The target was 4-oxalocrotonate tautomerase from Marinobacter. Its binding site was a mostly helical surface on which acidic and basic side chains lay among small nonpolar patches.

Target sequence: MPVVKFHVSGLRQPDSVVETFLIRASEIYARILECPLDRVRAFYVPHEDNAVATSGQVPGPHSVFFEFIVLEGRSLEQRQKIAREFSELIERVLEVDVDVVRGRCIRVEPEDWCIGGVFASELRKSEIEQRKNPGRR

The starting design was a 64-residue minibinder: GPLSPEEQWFKNREIMFDYVDEFLRLHRKGAPAGDFRRLAAAARAELPEEAFQAYLEQSRKLAQ

The predicted pose of the binder on its target:
Amino acid sequence: MPVVKFHVSGLRQPDSVVETFLIRASEIYARILECPLDRVRAFYVPHEDNAVATSGQVPGPHSVFFEFIVLEGRSLEQRQKIAREFSELIERVLEVDVDVVRGRCIRVEPEDWCIGGVFASELRKSEIEQRKNPGRR
Amino acid sequence: GPLSPEEQWFKNREIMFDYVDEFLRLHRKGAPAGDFRRLAAAARAELPEEAFQAYLEQSRKLAQ
């Protein structure tokens, strides 16, 4: 369910650095949301130097913009903690000044989030039914 | 109270990645081999075996 994209401009990193970054971002996300790690998708989206304007410049200084999805109902504290820890990770691993990192949380209603062809609202309905009838298991 | 197995796993991963951060810092500045041996010894002393092996794998990949 949790999906994040990291838009990276003006940076070239070795493949191993990018791989480590994505693994760590995934673990941060899963830990804070208390969800299984296998639910997480993390994308590194590189942009050519001339395809991004940063601070009114092309090419501009190195920058990162990220967008991460959570289902509606996640607490403000969880959402802000994810964004803070992503920003810290970007600074440490990608060597980007945190002052040029931008990120946002995208809250999605369960009826709009499709997982393997099934909506999250239907998965929650099944989970609620199991709680009401625990003896069936 | 005590950590659940899942919480302990994440804690061990975070400690392991603290060592990977130091590895990366040393690598980027071209540190001498003795610094890397000292770091590996500290990681071995602190981490359980699974997390230490993960440190070695991450460090190996970063050294390429």

All structures and binding effects described here were computed rather than measured, so they may be mistaken.

In the starting design, binder helix 1 ran along target R24, E27, A30, R31 and L37 and also reached R92, V93 and E95. Binder helix 3 met target S16, V17 and T20. Each candidate was made from, and compared with, the best design so far, called the reference. All mutations were in the binder.

## Candidate 1: position 58

With Q to R at position 58, in helix 3, the candidate scored above the starting design. The glutamine had formed a hydrogen bond to target T20. Arginine kept that bond, packed against T20 and added a salt bridge to target E19, so its length and positive charge probably both helped. This candidate became the reference.

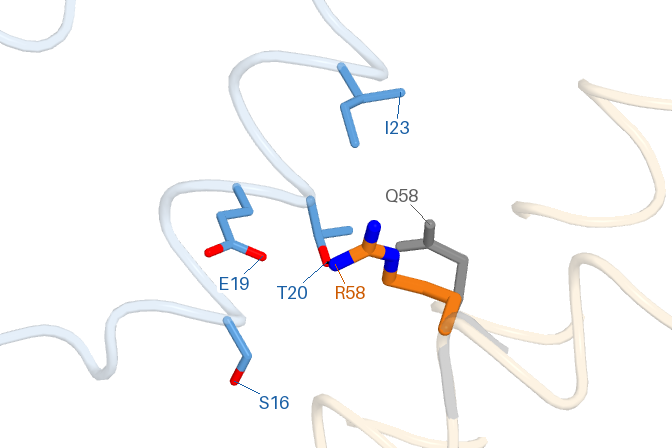
Q to R at position 58 near target S16, E19, T20 and I23, with the old side chain gray, the new one orange and target residues blue. Only one of the repeated predictions is pictured each time, with dashes for its possible hydrogen bonds; a bond that most other predictions lack is treated as absent in the text.

## Candidate 2: position 7

Predicted affinity was higher after E to Q at position 7, in helix 1. Neither residue made steady contact with the target. Binder W9 regained its starting contact with target L37, but the link to the mutation was unclear. Q7 was carried forward with R58.

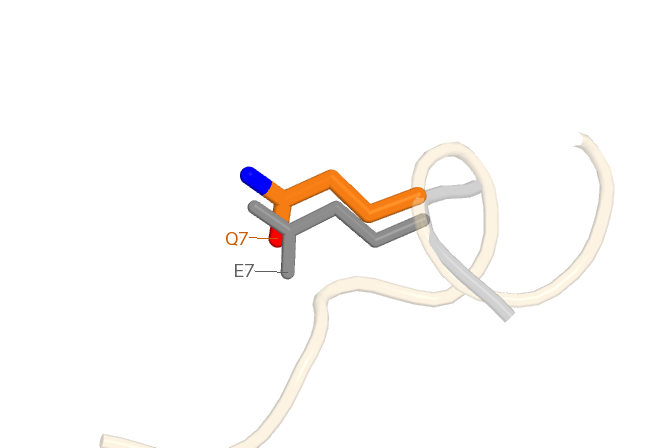
E to Q at position 7, with no target residue close enough to draw.

## Candidate 3: position 58

R to H at position 58 ranked worse than the reference. Histidine kept the hydrogen bond to target T20 and packed against I23 instead of T20, but lost the salt bridge to E19. Binder R28 also lost its hydrogen bond to the backbone of target R92. Like glutamine, the mostly neutral histidine seemed a poorer partner for the acidic E19, and R58 stayed.

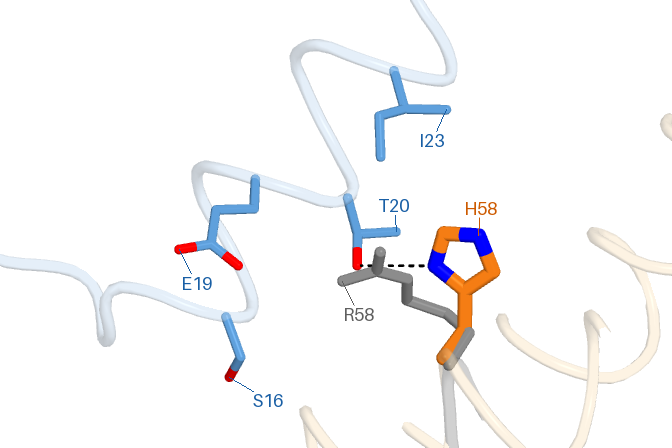
R to H at position 58 near target S16, E19, T20 and I23.

## Candidate 4: position 12

The candidate carrying N to D at position 12, in helix 1, scored far below the reference. The asparagine had no steady target contact, yet the mutant could not be placed on the target with confidence. The contacts did not explain the drop, and N12 was retained.

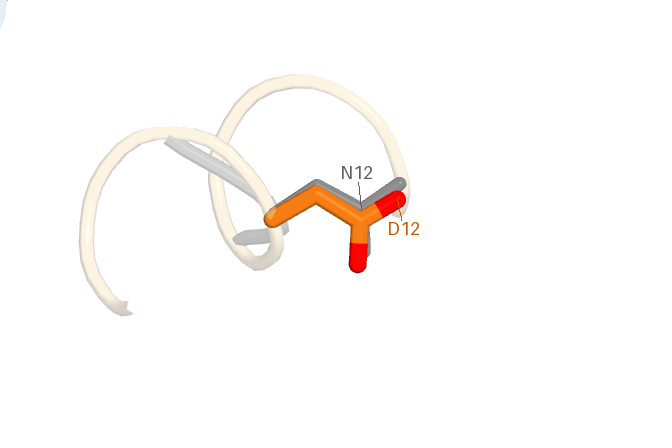
N to D at position 12, laid onto the reference pose, with no target residue close enough to draw.

## Candidate 5: position 62

L to Y at position 62, in helix 3, made the design far less likely to bind, by the model. The leucine had rested against target S16 and V17, whereas the mutant had no reliable predicted pose. A larger ring with a polar tip may have suited this small patch poorly. The mutation was discarded.

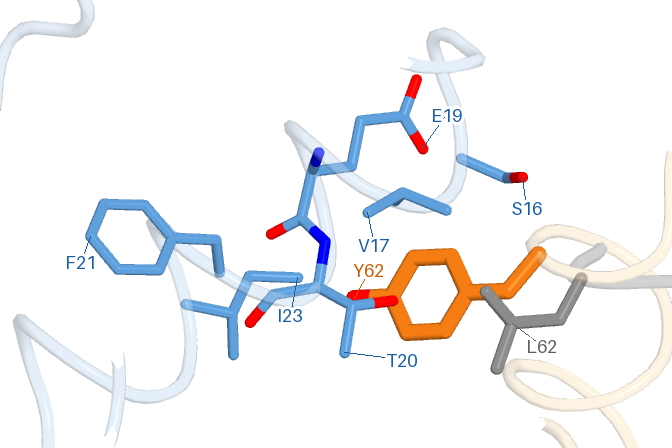
L to Y at position 62, laid onto the reference pose, near target S16, V17, E19, T20, F21 and I23.

## Candidate 6: position 61

After K to Q at position 61, in helix 3, the design was predicted to bind far worse. The lysine had made a backbone hydrogen bond to target S16 and a salt bridge to E19. Glutamine kept only the hydrogen bond, and binder W9 lost contact with target L37. Removing a positive charge near E19 was a plausible cause, and K61 remained.

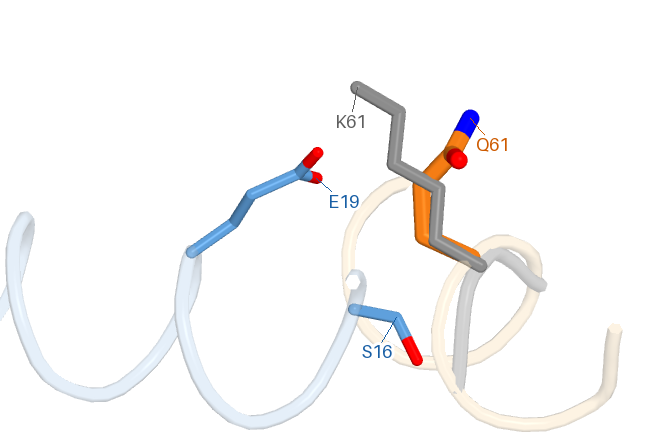
K to Q at position 61 near target S16 and E19.

## Candidate 7: position 9

W to K at position 9, in helix 1, gave a much lower predicted affinity. The tryptophan had packed against target E27 and L37; with lysine, the binder's placement was uncertain. A flexible, charged chain probably could not replace the broad ring, even beside an acidic residue. The reference was unchanged.

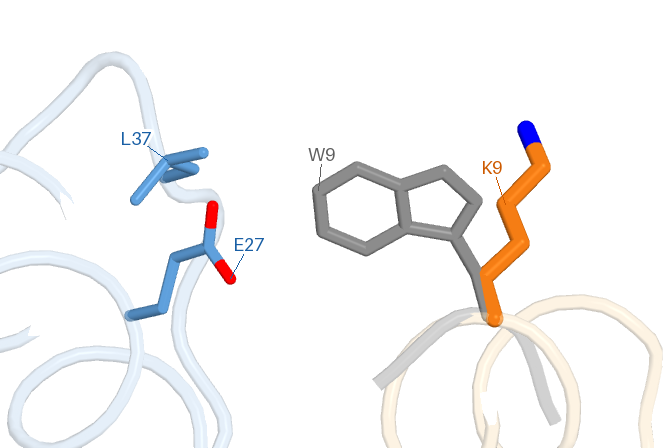
W to K at position 9, laid onto the reference pose, near target E27 and L37.

## Candidate 8: positions 24 and 28

Together, L to H at position 24 and R to K at position 28, both in helix 1, ranked far worse. Binder L24 had only grazed target V93. Binder R28 had hydrogen-bonded to the backbone of target R92 and V93, while packing against E95 and forming a salt bridge with it. No dependable pose emerged for the mutant. Lysine keeps the charge but lacks arginine's spread of hydrogen-bond donors, which may have mattered, although the two effects could not be separated. Neither mutation was kept.

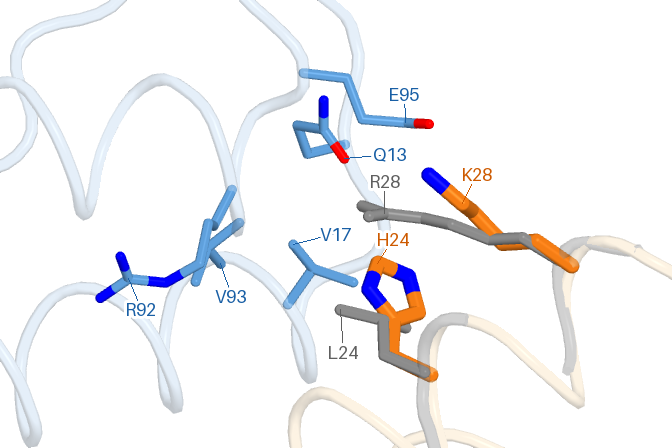
L to H at position 24 and R to K at position 28, laid onto the reference pose, near target Q13, V17, R92, V93 and E95.

## Candidate 9: position 13

With R to H at position 13, in helix 1, the candidate scored far below the reference. The arginine had lain against target E27 and formed a salt bridge with it. The mutant could not be positioned confidently, perhaps because histidine was too short and too weakly charged to sustain that pairing. R13 was retained.

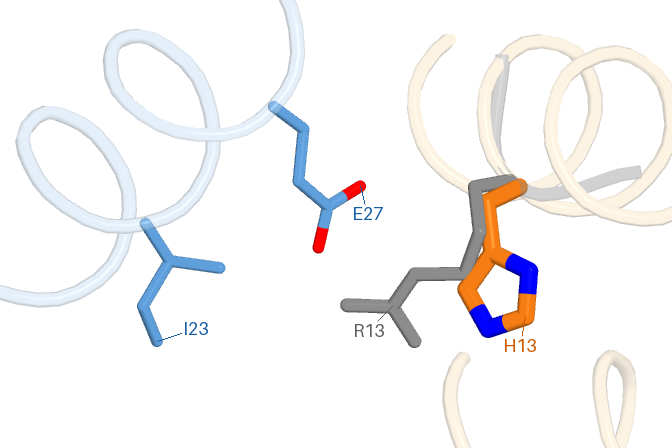
R to H at position 13, laid onto the reference pose, near target I23 and E27.

## Candidate 10: positions 17 and 37

The combination of F to W at position 17, in helix 1, and R to E at position 37, in helix 2, was predicted to bind better. The phenylalanine had packed against target R24 alone. Tryptophan, with its larger ring and NH donor, spread across target I23, R24 and E27 and hydrogen-bonded to E27. Binder position 37 had no steady target contact before or after, and binder W9 lost contact with target L37.

The new contacts suggested a role for W17, but no candidate isolated either mutation. Both entered the new reference.

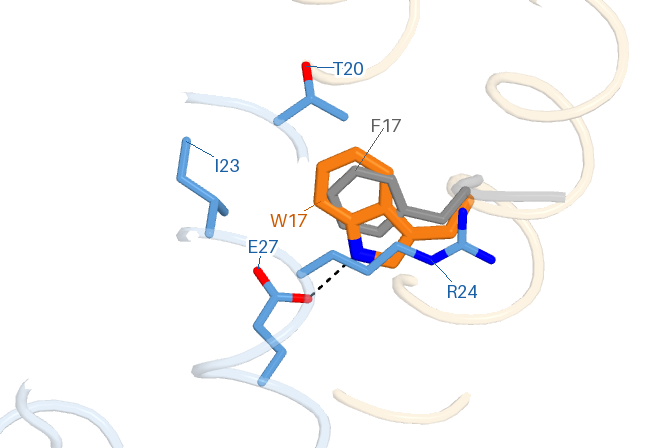
F to W at position 17 near target T20, I23, R24 and E27.

## Candidate 11: position 62

On the new reference, L to Y at position 62 ranked worse. Packing shifted from target S16 and V17 to V17 and T20. Binder W9 regained target L37, and binder W17 traded packing against target E27 for T20. Binder R28 lost its hydrogen bonds to the backbone of target R92 and V93. The bulkier ring may have displaced the binder enough to disturb distant contacts, and L62 stayed.

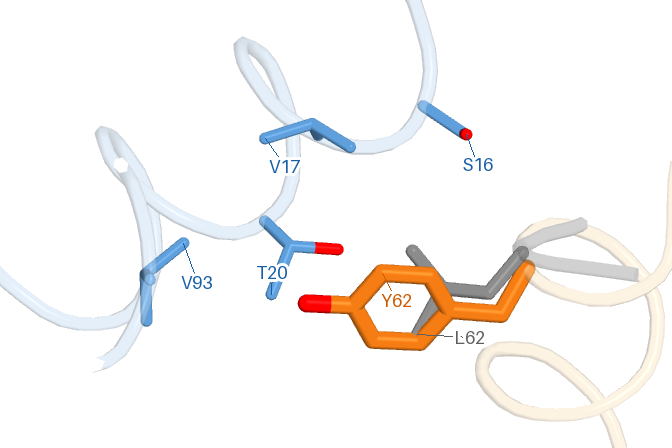
L to Y at position 62 near target S16, V17, T20 and V93.

## Candidate 12: position 61

Predicted affinity was lower with K to F at position 61. Phenylalanine packed against target S16 and E19, and binder W17 gained contact with target T20, but the backbone hydrogen bond to S16 disappeared. Although the lysine had no steady salt bridge in this reference, both substitutions at this position were consistent with a preference for positive charge near E19. The mutation was dropped.

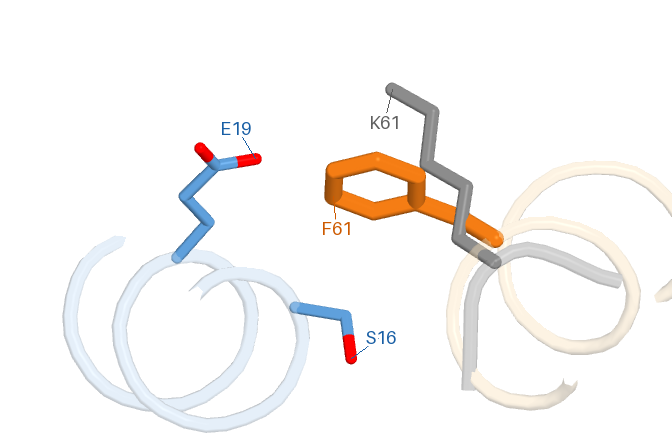
K to F at position 61 near target S16 and E19.

## Candidate 13: position 12

N to D at position 12, repeated on the current reference, scored about level with it. Neither residue touched the target steadily, although binder W9 regained target L37. The contrast with candidate 4 suggested that the earlier drop depended on the surrounding sequence or reflected uncertainty in the prediction. The reference kept N12.

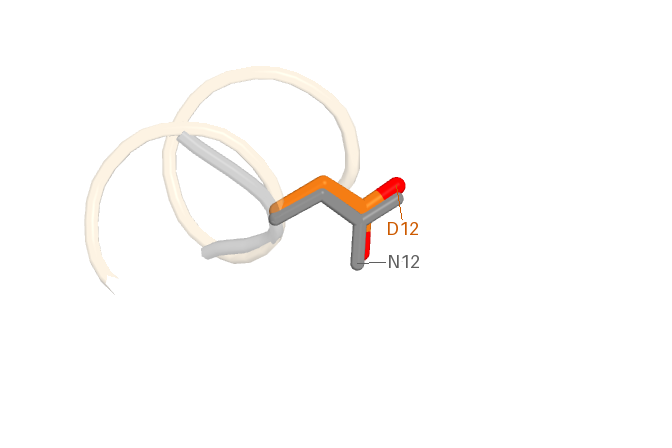
N to D at position 12, with no target residue close enough to draw.

## Candidate 14: positions 6 and 21

E to K at position 6 and D to S at position 21, both in helix 1, left the design far less likely to bind, by the model. Position 6 made no steady target contact in either form. Binder D21 had formed salt bridges to target R24 and R92, whereas serine merely brushed R24.

Binder R28 also lost its bonds to the target backbone, and binder W17 its packing against target E27. New packing appeared between binder W9 and target L37, and from binder W17 and L62 to target T20. Losing the acid between two arginines was a plausible cause, though the mutations were not tested separately. Both were discarded.

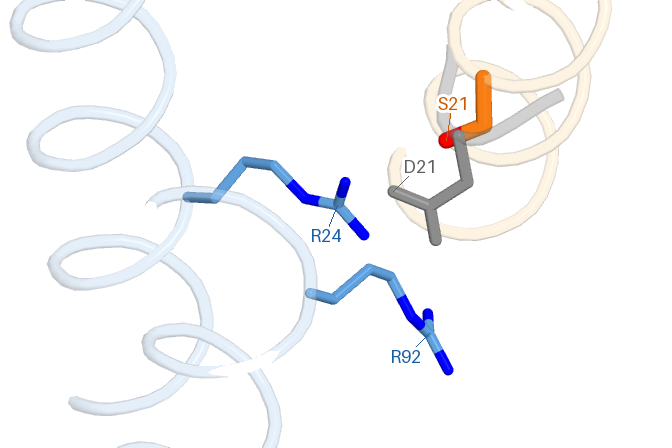
D to S at position 21 near target R24 and R92.

## Candidate 15: position 59

Predicted affinity was essentially unchanged by S to A at position 59, in helix 3. Neither side chain engaged the target steadily, so the hydroxyl appeared dispensable. Binder W9 again picked up target L37 without evident benefit, and the reference kept S59.

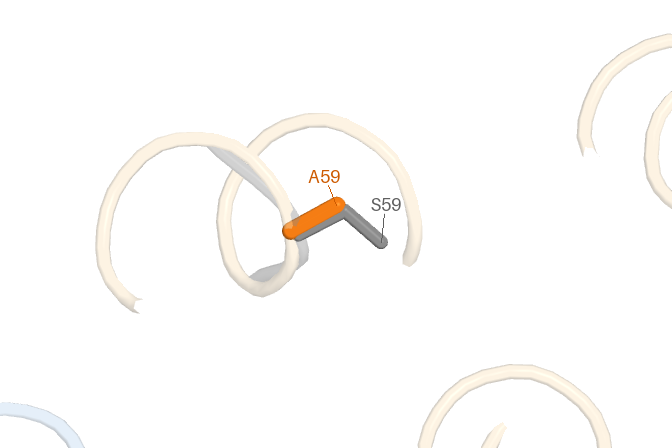
S to A at position 59, with no target residue close enough to draw.

## Candidate 16: position 9

W to R at position 9 ranked far worse than the reference. The tryptophan had packed against target E27, while arginine found no steady partner. Binder F10 also lost its packing against target E27 and A30, and binder E14 its packing against target R31. Together with the lysine result, this suggested that the ring helped seat this end of helix 1. W9 was retained.

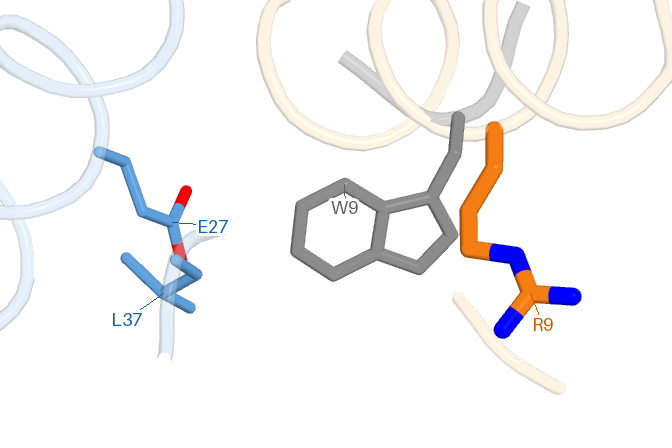
W to R at position 9 near target E27 and L37.

## Final design and target preferences

Candidate 10 was the best overall, ranking far better than the start and having a confidently predicted interface. It carried E to Q at position 7, F to W at position 17, R to E at position 37 and Q to R at position 58.

Final sequence: GPLSPEQQWFKNREIMWDYVDEFLRLHRKGAPAGDFERLAAAARAELPEEAFQAYLERSRKLAQ

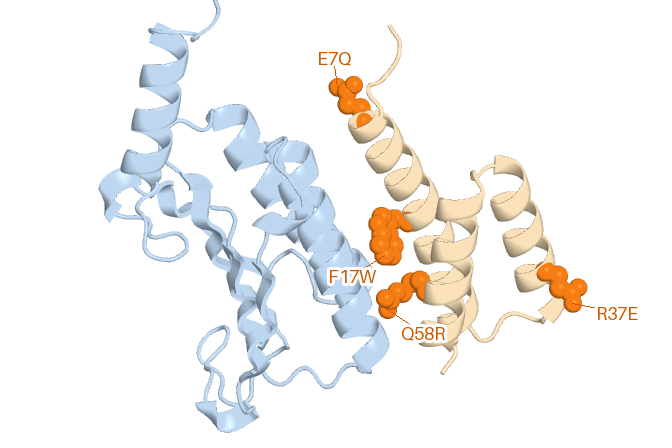
The final complex, with the target pale blue, the binder pale orange and side chains that differ from the start as orange spheres.

The predictions favored a binder that combined aromatic packing with charges matched to their local partners. On helix 1, W9 and F10 covered the target surface around E27, A30 and R31, and W17, introduced alongside E37, spanned target I23, R24 and E27. Binder R13 paired with target E27, binder E14 with target R31, and binder D21 with target R24 and R92. Binder R28 engaged both target E95 and the nearby backbone. F10 and E14 were never varied, and D21 and R28 changed only in double mutants, so their individual roles were less certain.

On helix 3, the predictions favored long, positive side chains at positions 58 and 61, near target E19, and leucine at position 62, against target S16 and V17. They disfavored lysine or arginine in place of W9, histidine at position 13 or 58, neutral replacements for K61 and tyrosine at position 62. Extra packing did not raise predicted affinity in the candidates whose mutated residue gave up a salt bridge or hydrogen bond.